The target is the toxin component of a toxin-antitoxin system from Actinomycetota.

Target sequence: MNVLGEVLVEPNALKHGLSPEEVRYAWDTPIACRQRNGQDDPPIWIAVGVLPDGRLAELVAFEDRQGRWRVFHAMTPPTKKFQRELRLNRR

Starting nanobody, numbered sequentially along the chain: QVQLVESGGALVQPGGSLRLSCAASGFTGSINNARWYRQAPGKEREWVAGMMIPPGHKSYEDSVKGRFTISRDDARNTVYLQMNSLKPEDTAVYYCNVGFGDTYWGQGTQVTVSS

Predicted complex (target, then binder):
């Protein structure tokens, strides 16, 4: 049975050509991940993760009340702006 | 092939403590995203705790918050669930889950909290 897993890929996350399987893999293999600064509810998290073929992807997600990660943005390669935000979001 | 083995389940009295372990193998690298679930007889499987490293974020289902702690030993590819102040309603089979693009489950370990 294909159980809906702990990483749910929202339709918008597929717009840049990554498959749901690739997005879930990258979310589960992060090299950096931080909570975005701000007052989002639920809080927004950003990450750079490793795709199955070794490329890097940028990802944006939130954690729902059942502990599931819902990824709503994913693309490769990560932009410089995104990489900068990832490091700056720890302030 | 990722393989998971849960252990540490036992029969304990209310107020007792247990430490569950989840040993993972069949992959290279670190466990970055780990979760614990439980399923009581006649009930749906429910999420208990989760952990994401980086950055070390941990989250818990409301009924276990303050009593349970999820942790990781990276050197041993093992995830733990420390369960304190156990209650009869914590009785369940506990399952761990680590993510690597696919969802992997072990056999589970039985925790019984009874007088």
């Amino acid at each position: 049975m294909n159980v809906l897993g702990e990483v749910l890929v929202e339709p918008n996350a597929l717009k840049h050509g990554l498959s749901p399987e690739e997005v879930r893999y990258a979310w589960d293999t992060p090299i950096a991940c931080r909570q975005r600064n701000g007052q989002d509810d639920p809080p927004i998290w950003i990450a750079v993760g490793v795709l199955p073929d070794g490329r890097l992807a940028e990802l944006v997600a939130f954690e729902d009340r059942q502990g599931r990660w819902r990824v709503f943005h994913a693309m490769t390669p990560p932009t410089k702006k995104f990489q900068r935000e990832l490091r700056l979001n720890r302030r | 092939q990722v393989q998971l083995v849960e252990s540490g389940g036992a029969l304990v009295q209310p107020g007792g403590s247990l430490r569950l372990s989840c040993a993972a193998s069949g992959f290279t690298g670190s466990i970055n995203n780990a979760r614990w679930y439980r399923q009581a007889p006649g009930k749906e499987r429910e999420w208990v705790a989760g952990m994401m490293i980086p950055p070390g974020h941990k989250s818990y289902e409301d009924s276990v918050k303050g009593r349970f702690t999820i942790s990781r030993d990276d050197a041993r590819n093992t995830v733990y669930l420390q369960m304190n102040s156990l209650k009869p309603e914590d009785t369940a089979v506990y399952y761990c889950n680590v993510g690597f693009g696919d969802t992997y489950w072990g056999q589970g370990t039985q925790v019984t909290v009874s007088s």

Every structure and binding effect here is a computer prediction, not a measurement.

Q: Give me a call on H57M+F100L+G101R: keep, cut, or indifferent?

A: Cut; predicted binding worsens sharply. In the parent, the binder's H57 in CDR2 rests against target W45 and W69 and hydrogen-bonds to target E63, while F100 and G101 in CDR3 only graze a target helix. The mutant cannot be placed reliably. Methionine lacks histidine's ring and hydrogen-bond donor, which may matter, but any of the mutations could be responsible.

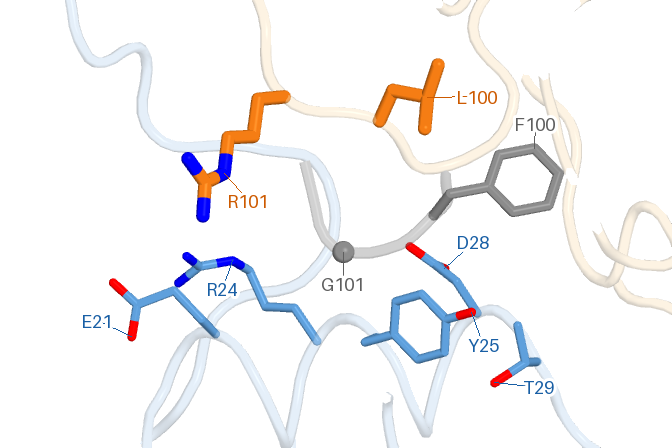
G101R+F100L laid onto the parent's pose near target Y25, D28 and T29, with old side chains gray, new ones orange and target residues blue. Throughout, dashed lines are the polar contacts of just the one model drawn; the description keeps to bonds found in a majority of the models.

Q: Is N33D+P55K+H57W predicted to improve on the parent?

A: No, it is a large step backward. The parent's N33 in CDR1 hydrogen-bonds to target D28, and its P55 in CDR2 lies against target C33 and W45. With no dependable model of the mutant complex, the causes are guesses: aspartate could repel D28, lysine brings charge to a nonpolar patch, and tryptophan may not fit where H57 does.

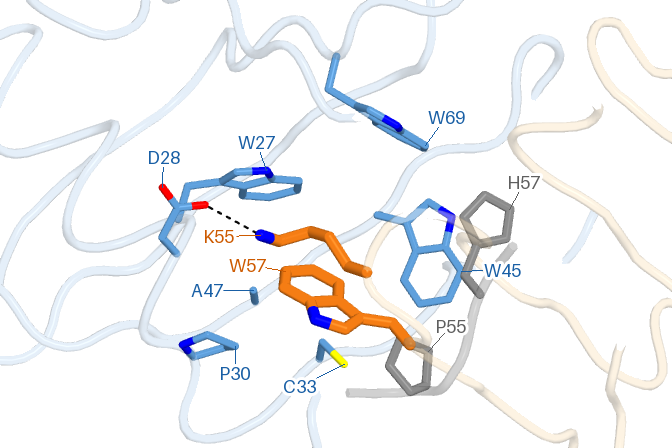
H57W+P55K, with target C33, W45 and W69.

Q: Give a verdict on N33M+M52A+H57V: tighter, looser, or the same binding?

A: Much looser, by prediction. The parent's M52 in CDR2 touches target W27, C33 and W69, a reach alanine cannot match. The other mutations remove the groups that hydrogen-bond to target D28 and E63. These losses together may explain why no clear binding position emerges.

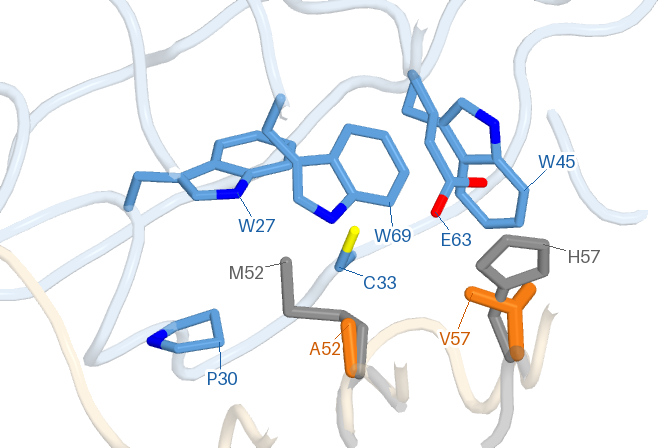
M52A+H57V laid onto the parent's pose, with target W27, W45, E63 and W69.

Q: What is the call on P55E+G99H+G101A: keep, cut, or indifferent?

A: Cut; computed binding is far weaker. Glutamate replaces the binder's rigid, nonpolar P55 beside target C33 and W45, and the CDR3 glycines that skim target D28 gain side chains. Either loop could change shape, though the mutant's placement is too uncertain to tell.

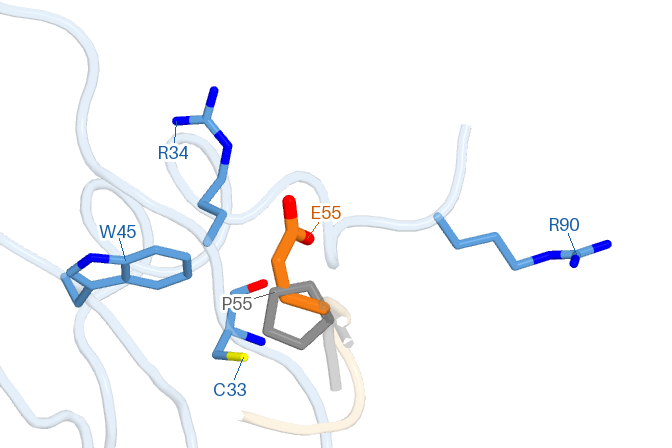
P55E, with target C33, R34, W45 and R90.

Q: Would G99R+T103S be expected to improve on the parent?

A: No, it is a step backward. The binder's new R99 forms salt bridges with target E6 and D28, while position 103 trades a faint touch on target E6 for one on V3. Elsewhere, binder N32 loses target P30, binder N33 loses its hydrogen bond to D28, and binder R35 stops leaning on E6. Those losses may outweigh the new charge pairing. The starting design remains the parent.

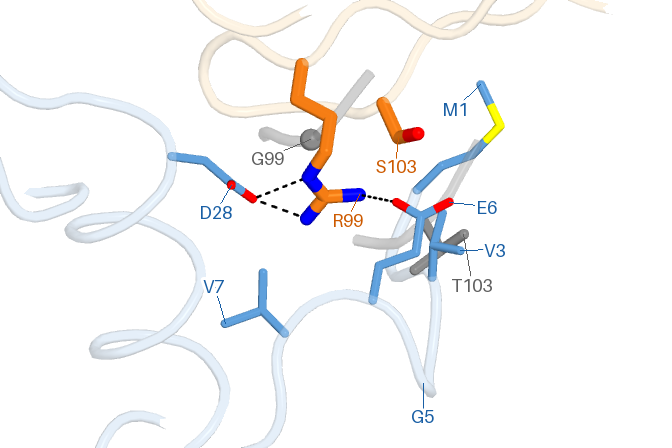
G99R+T103S, with target V3, E6 and D28.

Q: What is the verdict on P54V+G99R+F100L: tighter, looser, or the same?

A: Tighter, as modelled, and this mutant becomes the parent. In CDR2, V54 keeps proline's contacts with target P30 and A32. The binder's R99 lies along target V7 and D28 and forms a salt bridge with D28, despite the nearby positive charge of target R24. Binder R35 gives up its own bridge to D28 and hydrogen-bonds to the backbone of target G67, while binder L100 has no lasting contact. Since G99R also appears in the previous mutant, its value may depend on the accompanying mutations.

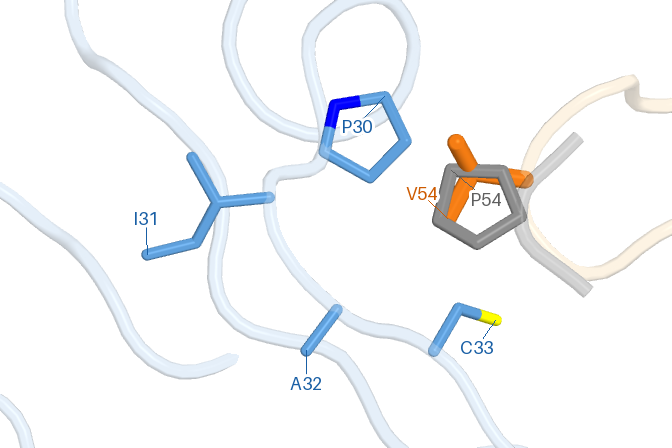
P54V, with target P30, I31, A32 and C33.

Q: Keep, cut, or indifferent on H57Q+S59T+N97D?

A: Cut; predicted binding drops steeply. The parent's H57 and S59 both hydrogen-bond to target E63, and its N97 brushes target E6. Glutamine gives up the ring, threonine may crowd E63, and aspartate could repel E6, but there is no trustworthy structure to decide among these ideas.

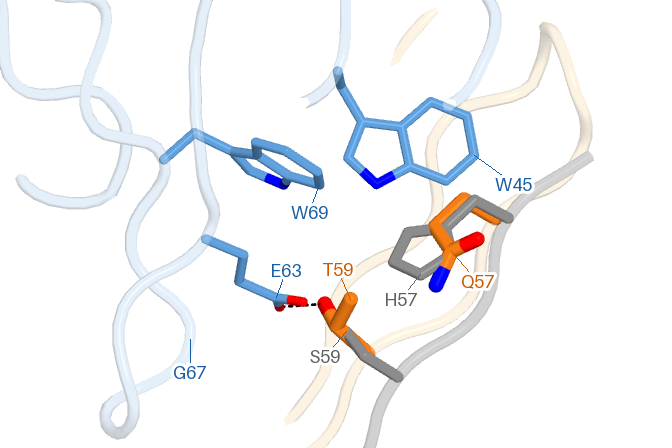
H57Q+S59T, with target W45, E63 and W69.

Q: Is N32R+H57I+T103V a predicted improvement?

A: No, it falls far behind the parent. Arginine puts a long, charged side chain where the binder's N32 meets target P30, and binder T103 has only a glancing contact to lose. Isoleucine at 57 cannot hydrogen-bond to target E63. The complex is again uncertain, as in the mutants carrying methionine or valine there, hinting that nonpolar bulk alone is insufficient.

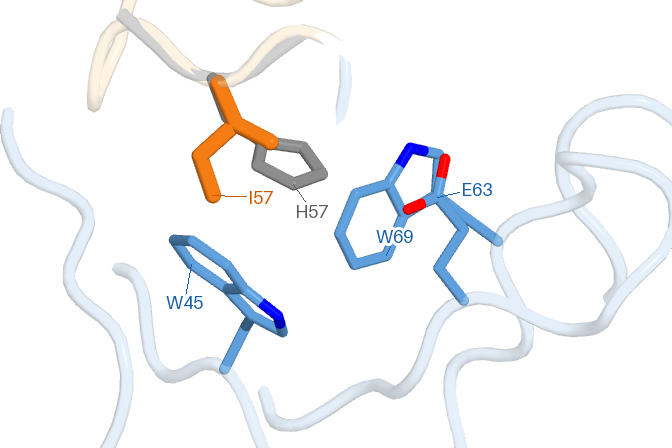
H57I laid onto the parent's pose, with target W45, E63 and W69.

Q: Tighter, looser, or the same with N33Q+S59I?

A: Far looser, in the prediction. Glutamine keeps the amide that the binder's N33 offers target D28, but carries it one carbon farther out. Isoleucine removes the hydroxyl that binder S59 offers target E63. No convincing binding position is found, perhaps because these hydrogen bonds need both suitable chemistry and suitable reach.

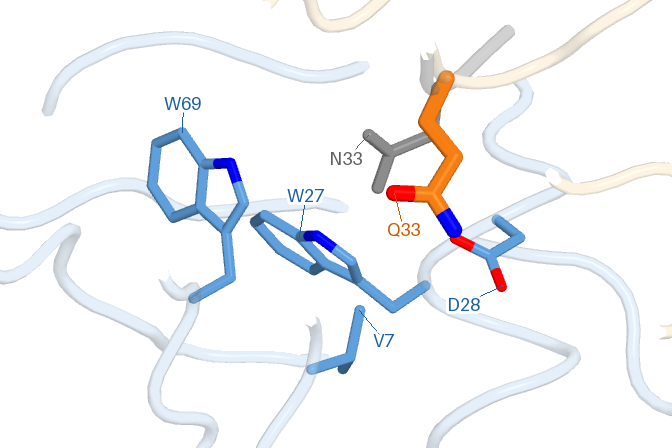
N33Q laid onto the parent's pose, with target V7, W27 and D28.

Q: Give me a call on V54A+P55A: keep, cut, or indifferent?

A: Cut; modelled binding worsens. The binder's A54 still touches target P30 but no longer reaches A32. Its A55 retains proline's contacts with target C33 and W45, and its M52 picks up C33. Thinner nonpolar coverage, or a floppier loop without proline, could account for the decline.

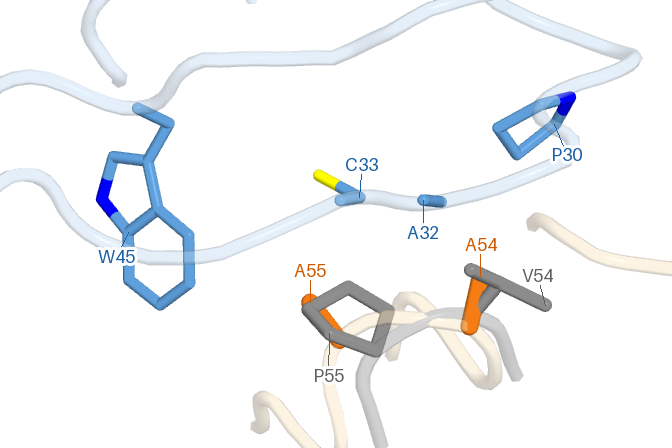
V54A+P55A, with target P30, A32, C33 and W45.

Q: Is G29S+M52R predicted to do better than the parent?

A: Yes, it is an improvement, and both mutations carry forward. The binder's R52 lies against target W27 and W69, as methionine does, and adds a hydrogen bond to the backbone of W27. Arginine suits such a site because its long stem and flat, charged tip can rest on aromatic rings while donating hydrogen bonds. Binder position 29 has no persistent contact before or after, so M52R is the likelier contributor, though it is not tested alone.

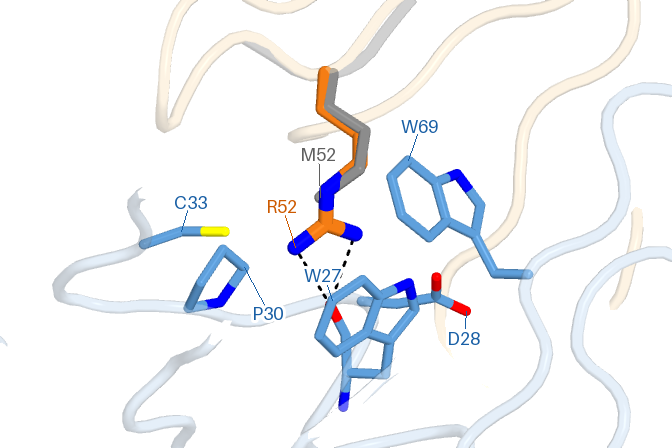
M52R, with target W27, D28 and W69.

Q: Give a verdict on H57Y+S59K: tighter, looser, or the same?

A: Much looser, as computed. Both mutations replace binder residues that hydrogen-bond to target E63. Tyrosine still offers a ring and a donor, whereas lysine, although opposite in charge to E63, is much longer than serine and may not fit. The mutant has no reliable placement, and this result alone cannot separate the mutations.

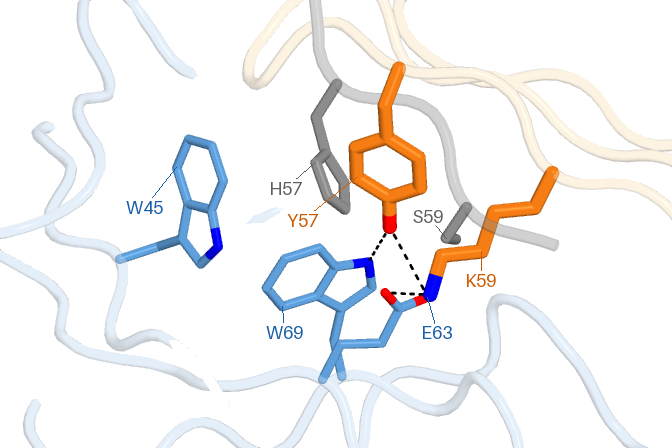
H57Y+S59K, with target W45, E63 and W69.

Q: What is the call on V54M+P55A: keep, cut, or indifferent?

A: Cut; binding is expected to weaken. The binder's M54 touches target I31 as well as P30 and A32, its A55 stays against target C33 and W45, and its R99 gains a salt bridge to target E6. These contacts do not explain the decline. P55A is shared with the earlier V54A+P55A mutant, so lost proline rigidity is one possibility.

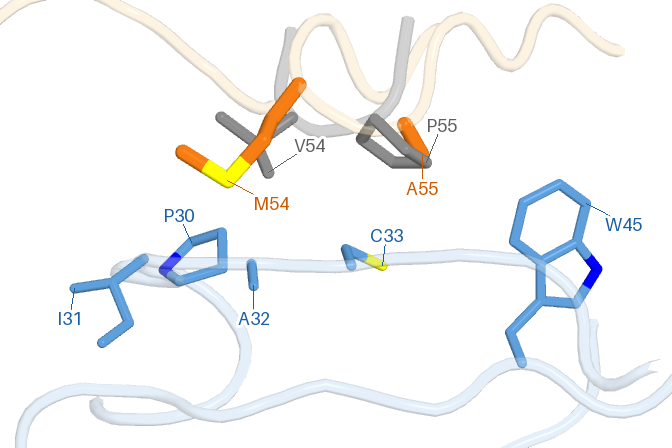
V54M+P55A, with target P30, I31, A32, C33 and W45.

Q: Would H57Y+D102R be expected to improve on the parent?

A: Yes, and it becomes the new parent. The binder's Y57 preserves the contacts with target W45 and W69 and the hydrogen bond to E63, and its larger ring now also presses against E63. Binder position 102 makes no stable contact in either form, although its charge reversal could act at a distance. Tyrosine is evidently acceptable at 57, which points to S59K as the likely problem in H57Y+S59K.

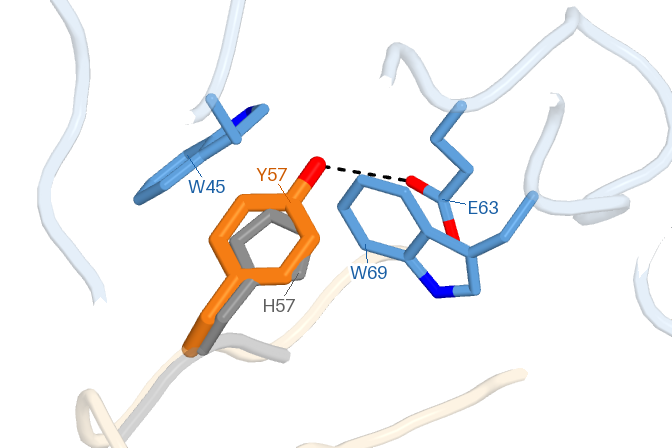
H57Y, with target W45, E63 and W69.

Q: Tighter, looser, or the same with N32S+S59Y?

A: Far looser, by prediction. Serine shortens the binder side chain that meets target P30, while tyrosine puts a bulky ring where the binder's S59 bonds to target E63. The complex cannot be modelled with confidence. Threonine, isoleucine, lysine and tyrosine at 59 all appear in badly faring mutants, suggesting a need for serine's small size, though each comes with other mutations.

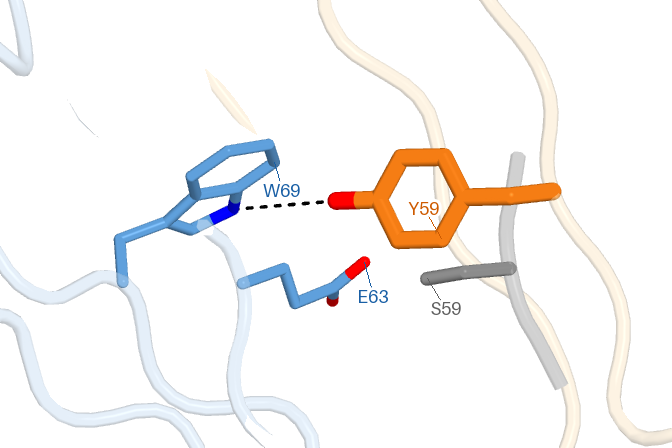
S59Y, with target E63 and W69.

Q: Keep, cut, or indifferent on P55A+R99Q?

A: Cut; predicted binding worsens greatly. The binder's Q99 touches target E6 but loses arginine's contact with V7 and salt bridge to D28. Relief from the like charge of target R24 does not make up the difference, nor do hydrogen bonds gained from binder N33 to target D28 and binder Y37 to target E6. Binder A55 keeps proline's contacts. The fall is steeper than when P55A is paired with mutations at 54, suggesting that arginine matters at 99.

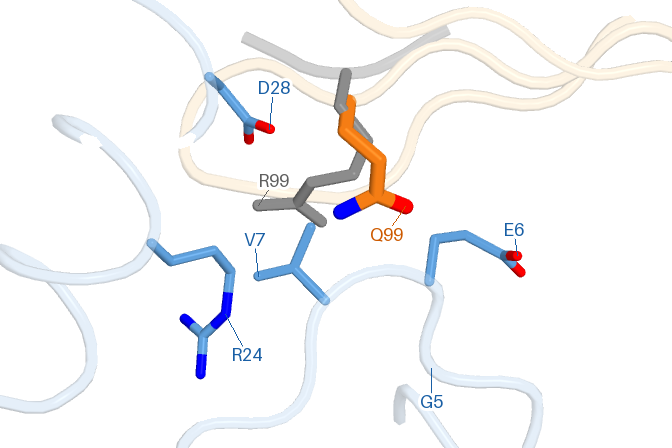
R99Q, with target E6, V7, R24 and D28.

Q: Is R52W+L100E+G101V a predicted improvement on the parent?

A: No, it is a long step backward. In the parent, R52 hydrogen-bonds to the backbone of target W27, and the backbone of binder G101 bonds to target D28. Tryptophan may be unable to reproduce the first bond, and valine may distort the loop that makes the second. Glutamate at 100 also brings negative charge near D28. The mutant's position is unresolved, so these remain inferences.

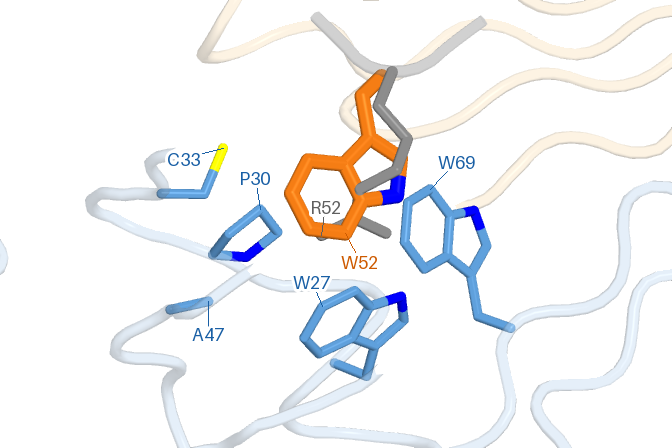
R52W, with target W27, P30, C33 and W69.

Q: Which design comes out best overall?

A: The parent established by H57Y+D102R. It carries G29S+M52R+P54V+H57Y+G99R+F100L+D102R, has a confidently modelled interface, and is predicted to bind far better than the starting nanobody.

Final sequence: QVQLVESGGALVQPGGSLRLSCAASGFTSSINNARWYRQAPGKEREWVAGMRIVPGYKSYEDSVKGRFTISRDDARNTVYLQMNSLKPEDTAVYYCNVRLGRTYWGQGTQVTVSS

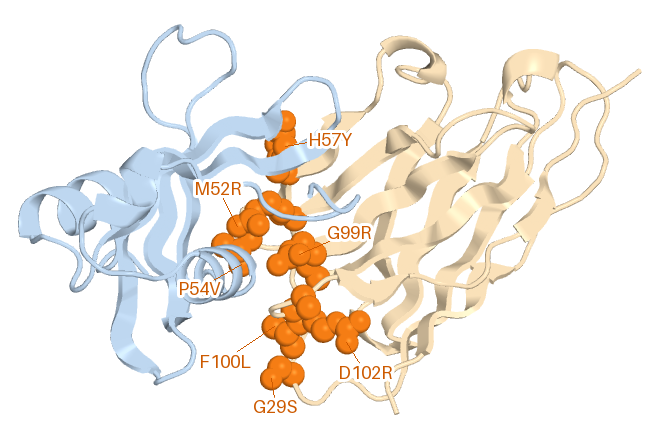
The whole final complex, with the target pale blue, the binder pale orange and side chains that differ from the start as orange spheres.

Q: What does this target want from a binder?

A: The predictions favor a CDR2 that covers the target's tryptophans while supplying hydrogen bonds. On the binder, that means arginine at 52 against target W27 and W69, a ring with a donor, such as tyrosine, at 57 against target W45, W69 and E63, and a small serine at 59 for E63. Compact, nonpolar V54 and P55 cover target P30, A32, C33 and W45, with support from binder N32 on target P30 and framework W47 on target Q66 and G67. In CDR3, the favored arrangement holds target D28 through arginine at 99 and the backbone of glycine at 101.

The predictions disfavor mutants that put an aliphatic side chain at binder position 57, enlarge S59, replace N33, P55 or G101, or add acidic residues near target E6 and D28. Because the mutations always come in combination, each of these preferences is an inference from the overall pattern.